The target is a DUF2795 domain-containing protein from the Terrabacteria group, possibly a single domain of it.

Target sequence: MIMKQMWDKETQTHLREHMRWPATGKAILEACNLMAHVPEADRTRAKQKLNPTKTYRSVDDAMADLNR

Starting nanobody, numbered sequentially along the chain: QVQLQESGGGLVQAGGSLRLSCAASGRTSRIVAMGWFRQAPGKEREFVAAISWLGSKTKYVDSVKGRFTISRDNSKNTVYLEMNSLKPEDTAVYYCGALRRFYGGLTNPEDYDYWGQGTQVTVSS

Predicted starting complex, target first:
């Protein structure tokens, strides 16, 4: 099975434009729960991979953890 | 950059209903959520209900669940609060707030960027 890279371009754009950065992993997860576009599987994987207390500088910084 | 105008407040008997409206104008394309807060005399502004612009997700304080409904009219940039089964403890000035960026959740009034002037709701016994 080929693992899909997260997040897709649309989600990345929404996170860049609609979140305050830097942001904690918790804040990112809550924001994703408030967006209808974000698939359930992506929310589940992000919850498993992001550290809720870690502060991420940007979308790209969070994606490094997501796609390790 | 965003102006918010509340309407629909008034005096109503316990058990009654009111519908509050909040019209947003100006640069509204960047708003990610709108919410209703209320403040009774001598108390802090407390969260009532909010709706996310990015998925129509709603959140309510427990004391109003099942009685209050928040909704949005996309064609008019207006948010509504339908208040049913009103109780004297719902008496407060109701404020509409708008949020430009998520900072976590929707319930903290300190995160909201724009506020309306407030509309008085008074529920008599």
């Amino acid at each position: 099975m080929i693992m899909k890279q997260m997040w897709d371009k649309e989600t990345q754009t929404h996170l860049r434009e609609h979140m305050r950065w830097p942001a904690t992993g918790k804040a990112i997860l809550e924001a994703c729960n408030l967006m209808a576009h974000v698939p359930e599987a992506d929310r589940t994987r992000a919850k498993q991979k992001l550290n809720p207390t870690k502060t991420y500088r940007s979308v790209d910084d969070a994606m490094a953890d997501l796609n390790r | 950059q965003v102006q918010l105008q509340e309407s629909g407040g008034g005096l109503v008997q316990a058990g009654g209903s009111l519908r509050l409206s909040c019209a947003a104008s100006g640069r509204t394309s960047r708003i990610v959520a709108m919410g209703w807060f209320r403040q009774a005399p001598g108390k802090e502004r407390e969260f009532v209900a909010a709706i996310s612009w990015l998925g129509s997700k709603t959140k309510y304080v427990d004391s109003v669940k099942g009685r209050f409904t928040i909704s949005r009219d996309n064609s008019k940039n207006t948010v509504y609060l339908e208040m049913n089964s009103l109780k004297p403890e719902d008496t407060a000035v109701y404020y509409c707030g708008a949020l430009r960026r998520f900072y976590g959740g929707l319930t903290n009034p300190e995160d909201y960027d724009y506020w309306g002037q407030g509309t008085q709701v008074t529920v008599s016994s």

All structures and binding effects described here were computed, not measured.

Round 1 made the substitutions G55I/L106D in the starting design, and computed binding went down. In the binder, G55 of CDR2 had only grazed the target's L34 and A36, while L106 of CDR3 had packed against that same leucine. The variant could not be placed reliably on the target. A charged aspartate is a poor partner for leucine, which may have contributed, but the effects of the two substitutions could not be separated.

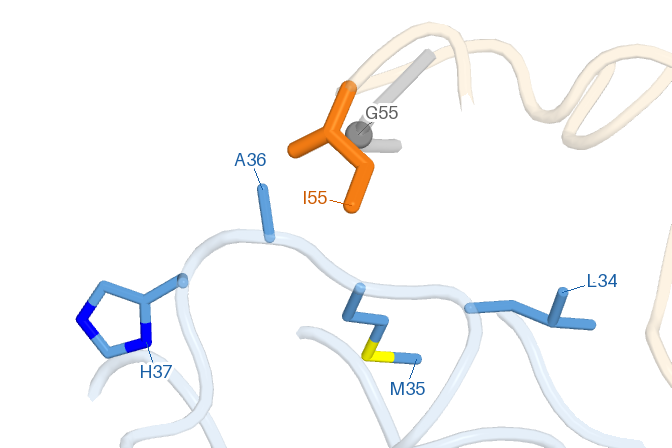
G55I is overlaid on the earlier pose near target L34, M35, A36 and H37, with the old side chain gray, the new one orange and target residues blue. Each close-up shows one of several predicted models, with close polar atoms joined by dashes; some don't hold up in repeat predictions, and the text doesn't count them.

In round 2, V32H/F102M scored below the starting design. V32 of CDR1 had rested against target H18. F102 of CDR3 had formed backbone hydrogen bonds with target H18 and R20 while packing on A31, L34 and M35. No dependable complex emerged. Flexible methionine may have filled that hydrophobic patch less well than a flat ring, or histidine may have been too bulky in place of valine.

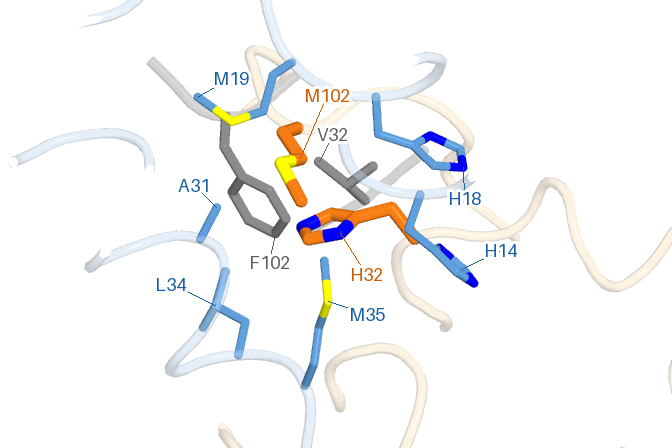
V32H and F102M are shown with target H14, H18, M19, A31, L34 and M35.

Round 3 tested Y103S in CDR3, which was computed to be favorable. Tyrosine had packed against target R20, and the much smaller serine did so too. The aromatic ring thus appeared dispensable, although the contacts did not reveal why serine was preferred. This variant became the current lead.

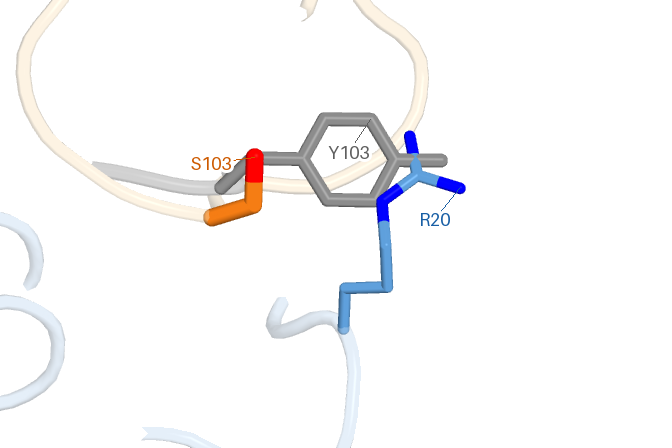
Y103S is shown beside target R20.

With G55P/F102N/L106D in round 4, computed binding fell sharply, and the model found no convincing pose. In the current lead, F102 lay against target H18, A31, L34 and M35, and L106 against L34. Asparagine and aspartate offered polar groups to this largely nonpolar surface, a likely mismatch. Proline at binder position 55 could also have distorted the CDR2 turn.

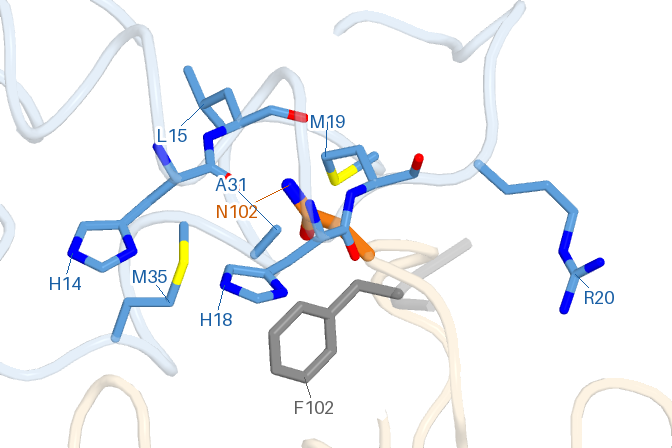
F102N is overlaid on the earlier pose among target H14, L15, H18, M19, R20, A31 and M35.

The substitutions of round 5, K57R/R101F, were predicted to be harmful. K57 of CDR2 had packed on target L34, close to the like charge of R43. R101 of CDR3 had run along target H18, M19 and R20 and hydrogen bonded to the M19 backbone. Arginine preserved the charge at position 57, whereas phenylalanine put a rigid ring in place of a flexible chain. The ring may have fitted poorly, but the pose was too uncertain to tell.

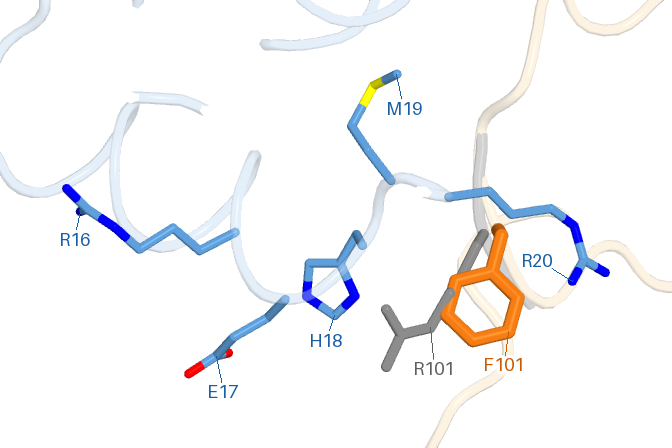
R101F is shown with target R16, E17, H18, M19 and R20.

Round 6 introduced R101K/F102K, and the variant ranked far lower than the current lead, with no trustworthy placement. Lysine was a conservative replacement for the arginine lying along target residues 18 to 20. At binder position 102, however, it brought a charge to the spot where a ring had met target A31, L34 and M35. Burying a charge is costly, making this the more plausible source of trouble.

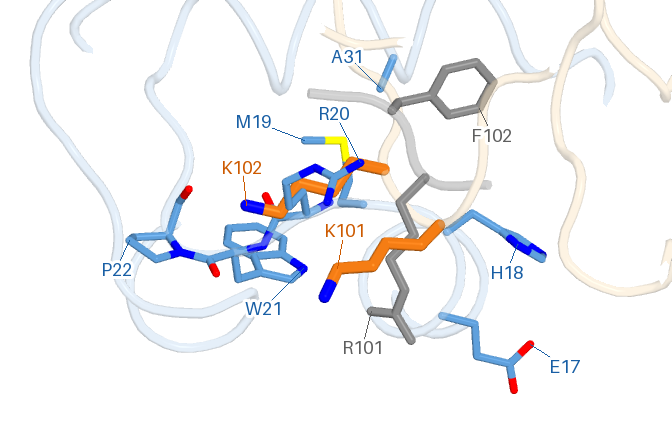
R101K and F102K are overlaid on the earlier pose near target E17, H18, M19, R20, W21, P22 and A31.

In round 7, S52G/G55Y/S103G was computed to be strongly unfavorable. S52 of CDR2 had packed on target L34 and hydrogen bonded to its backbone, and S103 had touched target R20. Glycine removed both side chains and may have loosened both loops, while tyrosine added considerable bulk near target L34 and A36. The binding geometry was left unresolved, so no single cause could be identified.

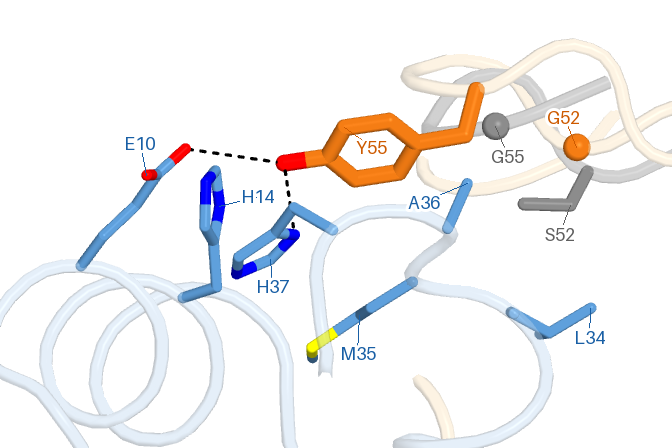
S52G and G55Y are shown with target E10, H14, L34, M35, A36 and H37.

Computed binding went down in round 8 with K57G/L99M, and the resulting complex was uncertain. Glycine eliminated the possible repulsion between binder K57 and target R43, but also the side chain that had packed on target L34. That trade may have been a poor one. L99 of CDR3 had no consistent contact with the target, so methionine there might have acted indirectly, through the shape of the loop.

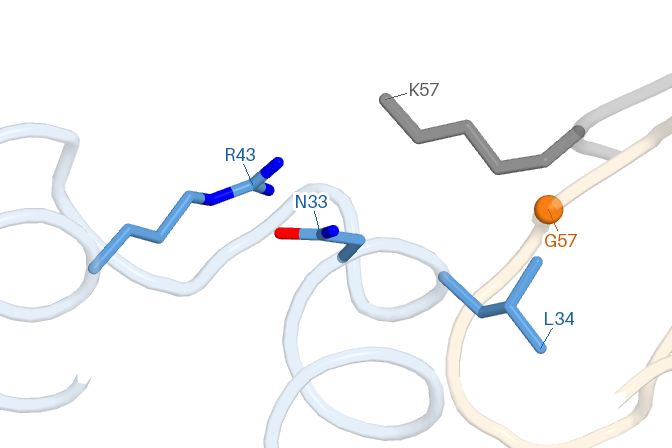
K57G is shown near target N33, L34 and R43.

Round 9 combined G55K/S103N/G104N, which scored far below the current lead. Binder G104 had lightly brushed target A27, E30 and L34, next to the contact between S103 and target R20. All three replacements were larger and polar, and no reliable pose was obtained. Crowding was one possibility, and the loss of glycine's backbone freedom in CDR3 was another.

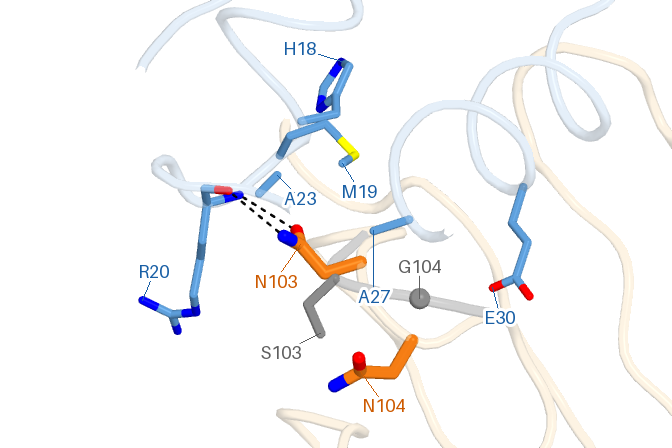
S103N and G104N are shown with target H18, M19, R20, A23, A27 and E30.

R101Q/F102S/S103L, tried in round 10, was predicted to be very harmful. It rewrote the stretch of CDR3 that had lain against target H18 through R20, and the model could no longer settle on a complex. Serine at binder position 102 was much too small to cover target A31, L34 and M35 as phenylalanine had, and leucine at the neighboring position evidently did not compensate.

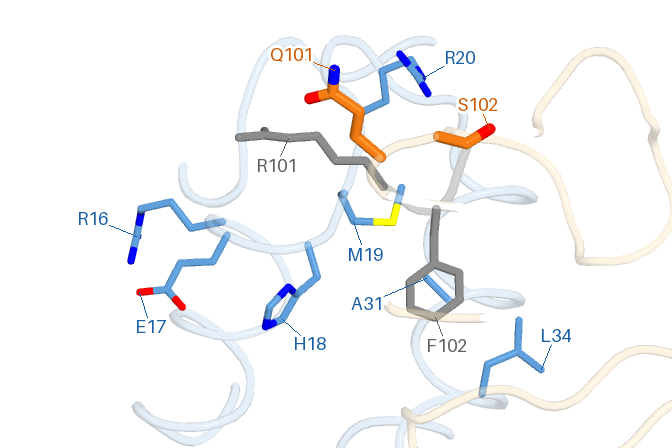
R101Q and F102S are overlaid on the earlier pose near target R16, E17, H18, M19, R20, A31 and L34.

In round 11, S52D/L54P/F102I ranked much lower than the current lead and lacked a credible pose. L54 of CDR2 had packed on target H18 and M35 and shared a backbone hydrogen bond with A36. Proline restricts the backbone and has no amide hydrogen to donate. Aspartate placed a charge where binder S52 had bonded to the backbone of target L34, and isoleucine kept the hydrophobicity of F102 without its shape. Any of these could have disturbed the fit.

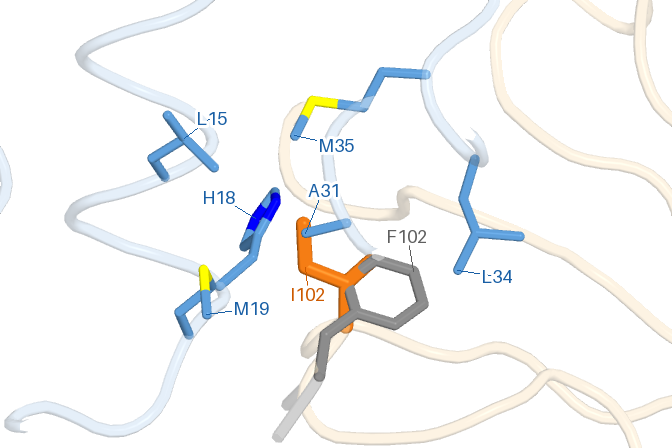
F102I is shown among target L15, H18, M19, A31, L34 and M35.

Round 12 brought L54S/G104I, and computed binding dropped steeply. Serine withdrew most of the nonpolar surface that binder L54 had presented to target H18 and M35. Isoleucine added a branched side chain where glycine had sat close to target A27, E30 and L34. With no firm pose to inspect, a gap at one site and crowding at the other were only inferences.

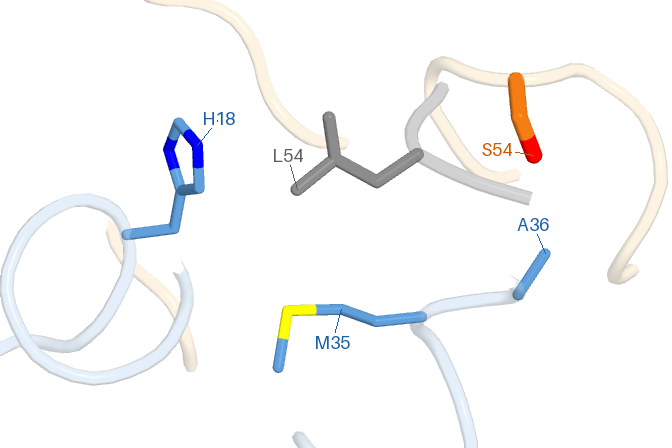
L54S is overlaid on the earlier pose beside target H18, M35 and A36.

The lone substitution of round 13, L54I, was predicted to be harmless, ranking about level with the current lead. Isoleucine kept both the packing on target H18 and M35 and the backbone hydrogen bond with A36, suggesting that either aliphatic shape suited the site. Elsewhere, binder R101 lost its hydrogen bond to the target M19 backbone at no evident cost. The substitution was not carried forward from this round.

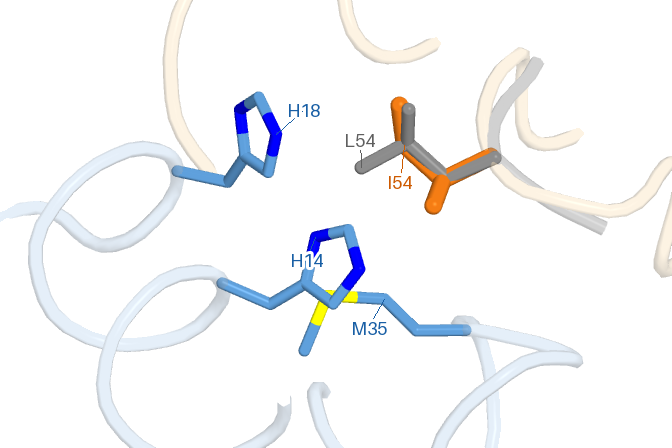
L54I is shown with target H14, H18 and M35.

For round 14, the substitutions were S52D/G55W/F102K, and they were computed to be highly unfavorable. Charges replaced both the serine bonded to the target L34 backbone and the phenylalanine resting on the hydrophobic patch, while tryptophan greatly enlarged binder position 55. The variant had no well-defined position on the target. The result resembled earlier rounds with S52D or F102K, though neither was ever tested alone.

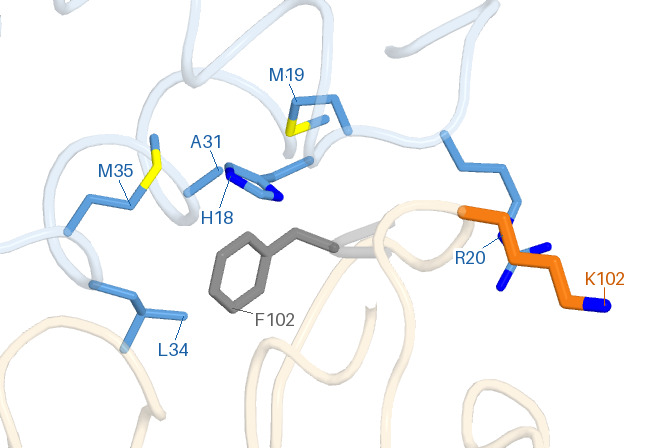
F102K is overlaid on the earlier pose among target H18, M19, R20, A31, L34 and M35.

Round 15 joined L54I/G55I/R101L, and computed binding went up greatly. Where glycine had hardly reached the target, I55 packed on L34, M35, A36 and H37. L101 retained the packing on target H18, M19 and R20 without arginine's hydrogen bond, and shed a positive charge that had sat beside R20. I54 still met target H18 and M35 but lost its backbone bond with A36. The binder also gave up the packing of K57 on target L34 and of S103 on R20.

Since L54I alone had been neutral, the gain probably arose from the wider nonpolar contact at position 55, the removal of charge at 101, or the combination. G55I had also been part of the lower-ranked variant of round 1, so its value could not be judged apart from its companions. All three substitutions entered the current lead.

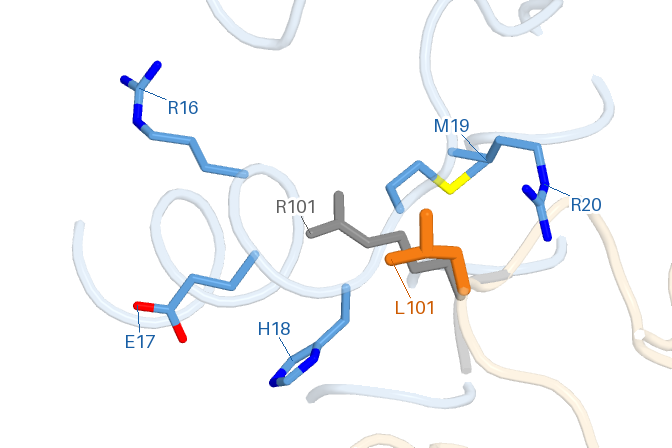
R101L is shown with target R16, E17, H18, M19 and R20.

In round 16, K59W in CDR2 left computed binding essentially unchanged. Lysine had only skimmed target L34, whereas tryptophan packed against it. That leucine was already contacted by binder S52, I55, F102 and L106, so further coverage may have had little to offer. The current lead kept K59.

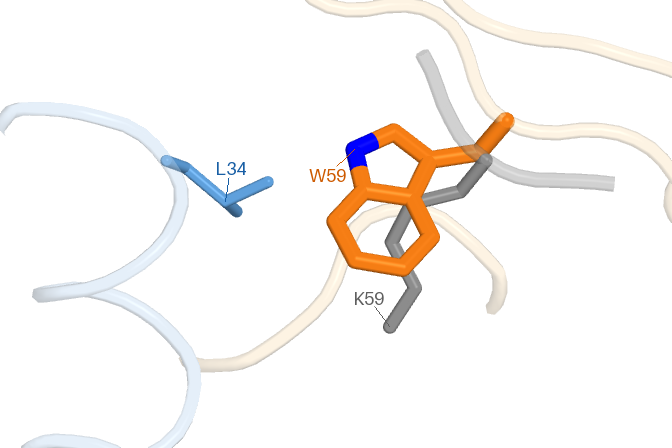
K59W is shown beside target L34.

S52G/L99I/L106D followed in round 17 and scored below the current lead. G52 lost serine's hydrogen bond and nearly all contact with target L34, and D106 no longer engaged the target steadily. Binder position 99 stayed out of contact. The interface also shifted: binder G105 lost its backbone hydrogen bond to target E30, and F102 lost its packing on H18 but gained some on E30. Binder V32 reached target M35, and I55 formed a backbone bond with L34. These gains apparently did not repay the weakened side-chain hold on L34.

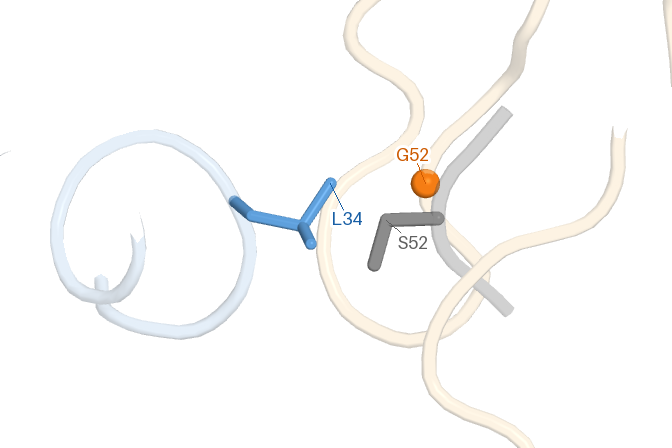
S52G is shown beside target L34.

Round 18 tested W53L/K57R in CDR2, and the pair ranked higher than the current lead. Neither tryptophan nor leucine at position 53 made a lasting target contact. K57 had only grazed target N33 and L34, but R57 packed on N33 and hydrogen bonded to both its side chain and its backbone. Arginine's reach and multiple donors probably explained the gain, although an indirect effect of W53L could not be excluded. K57R had scored lower alongside R101F in round 5, so its partner or the surrounding sequence seemed to matter. Both substitutions were kept.

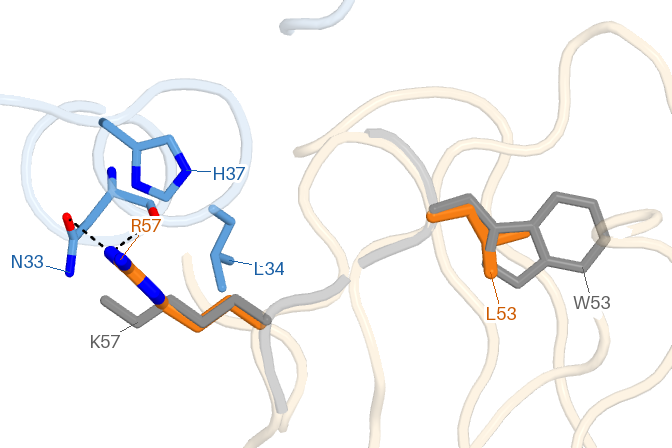
W53L and K57R are shown with target N33, L34 and H37.

The round 18 variant was the best overall. It carried W53L/L54I/G55I/K57R/R101L/Y103S, ranked far higher than the starting design and had a confidently predicted interface. In that complex, binder S103 again packed on target R20, and binder D113 formed a salt bridge with the same arginine.

Final sequence: QVQLQESGGGLVQAGGSLRLSCAASGRTSRIVAMGWFRQAPGKEREFVAAISLIISRTKYVDSVKGRFTISRDNSKNTVYLEMNSLKPEDTAVYYCGALRLFSGGLTNPEDYDYWGQGTQVTVSS

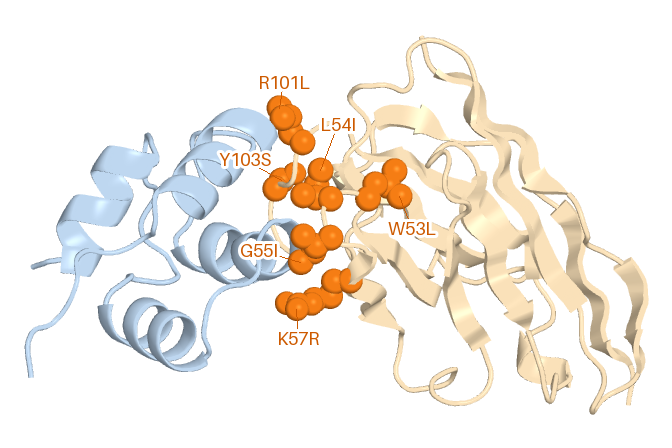
The whole final complex is shown with the target pale blue, the binder pale orange and the side chains that differ from the start as orange spheres.

For this target, the predictions favored nonpolar coverage of H18, A31, L34 and M35, bordered by polar contacts. On the binder, that meant phenylalanine at 102, with its backbone bonded to target H18 and R20, supported by valine at 32, leucine or isoleucine at 54, isoleucine at 55 and leucine at 101 and 106. Around the edge, they favored S52 bonding to the target L34 backbone, R57 to target N33, the G105 backbone to target E30, and D113 pairing with target R20. Serine was preferred over tyrosine at binder position 103.

The predictions argued against replacing binder F102, S52 or G104, putting aspartate at 106, or putting serine or proline at 54, although each of these was tested only alongside other substitutions. Extra bulk at position 59 brought no computed benefit, a sign that another contact with an already covered target residue need not improve a design.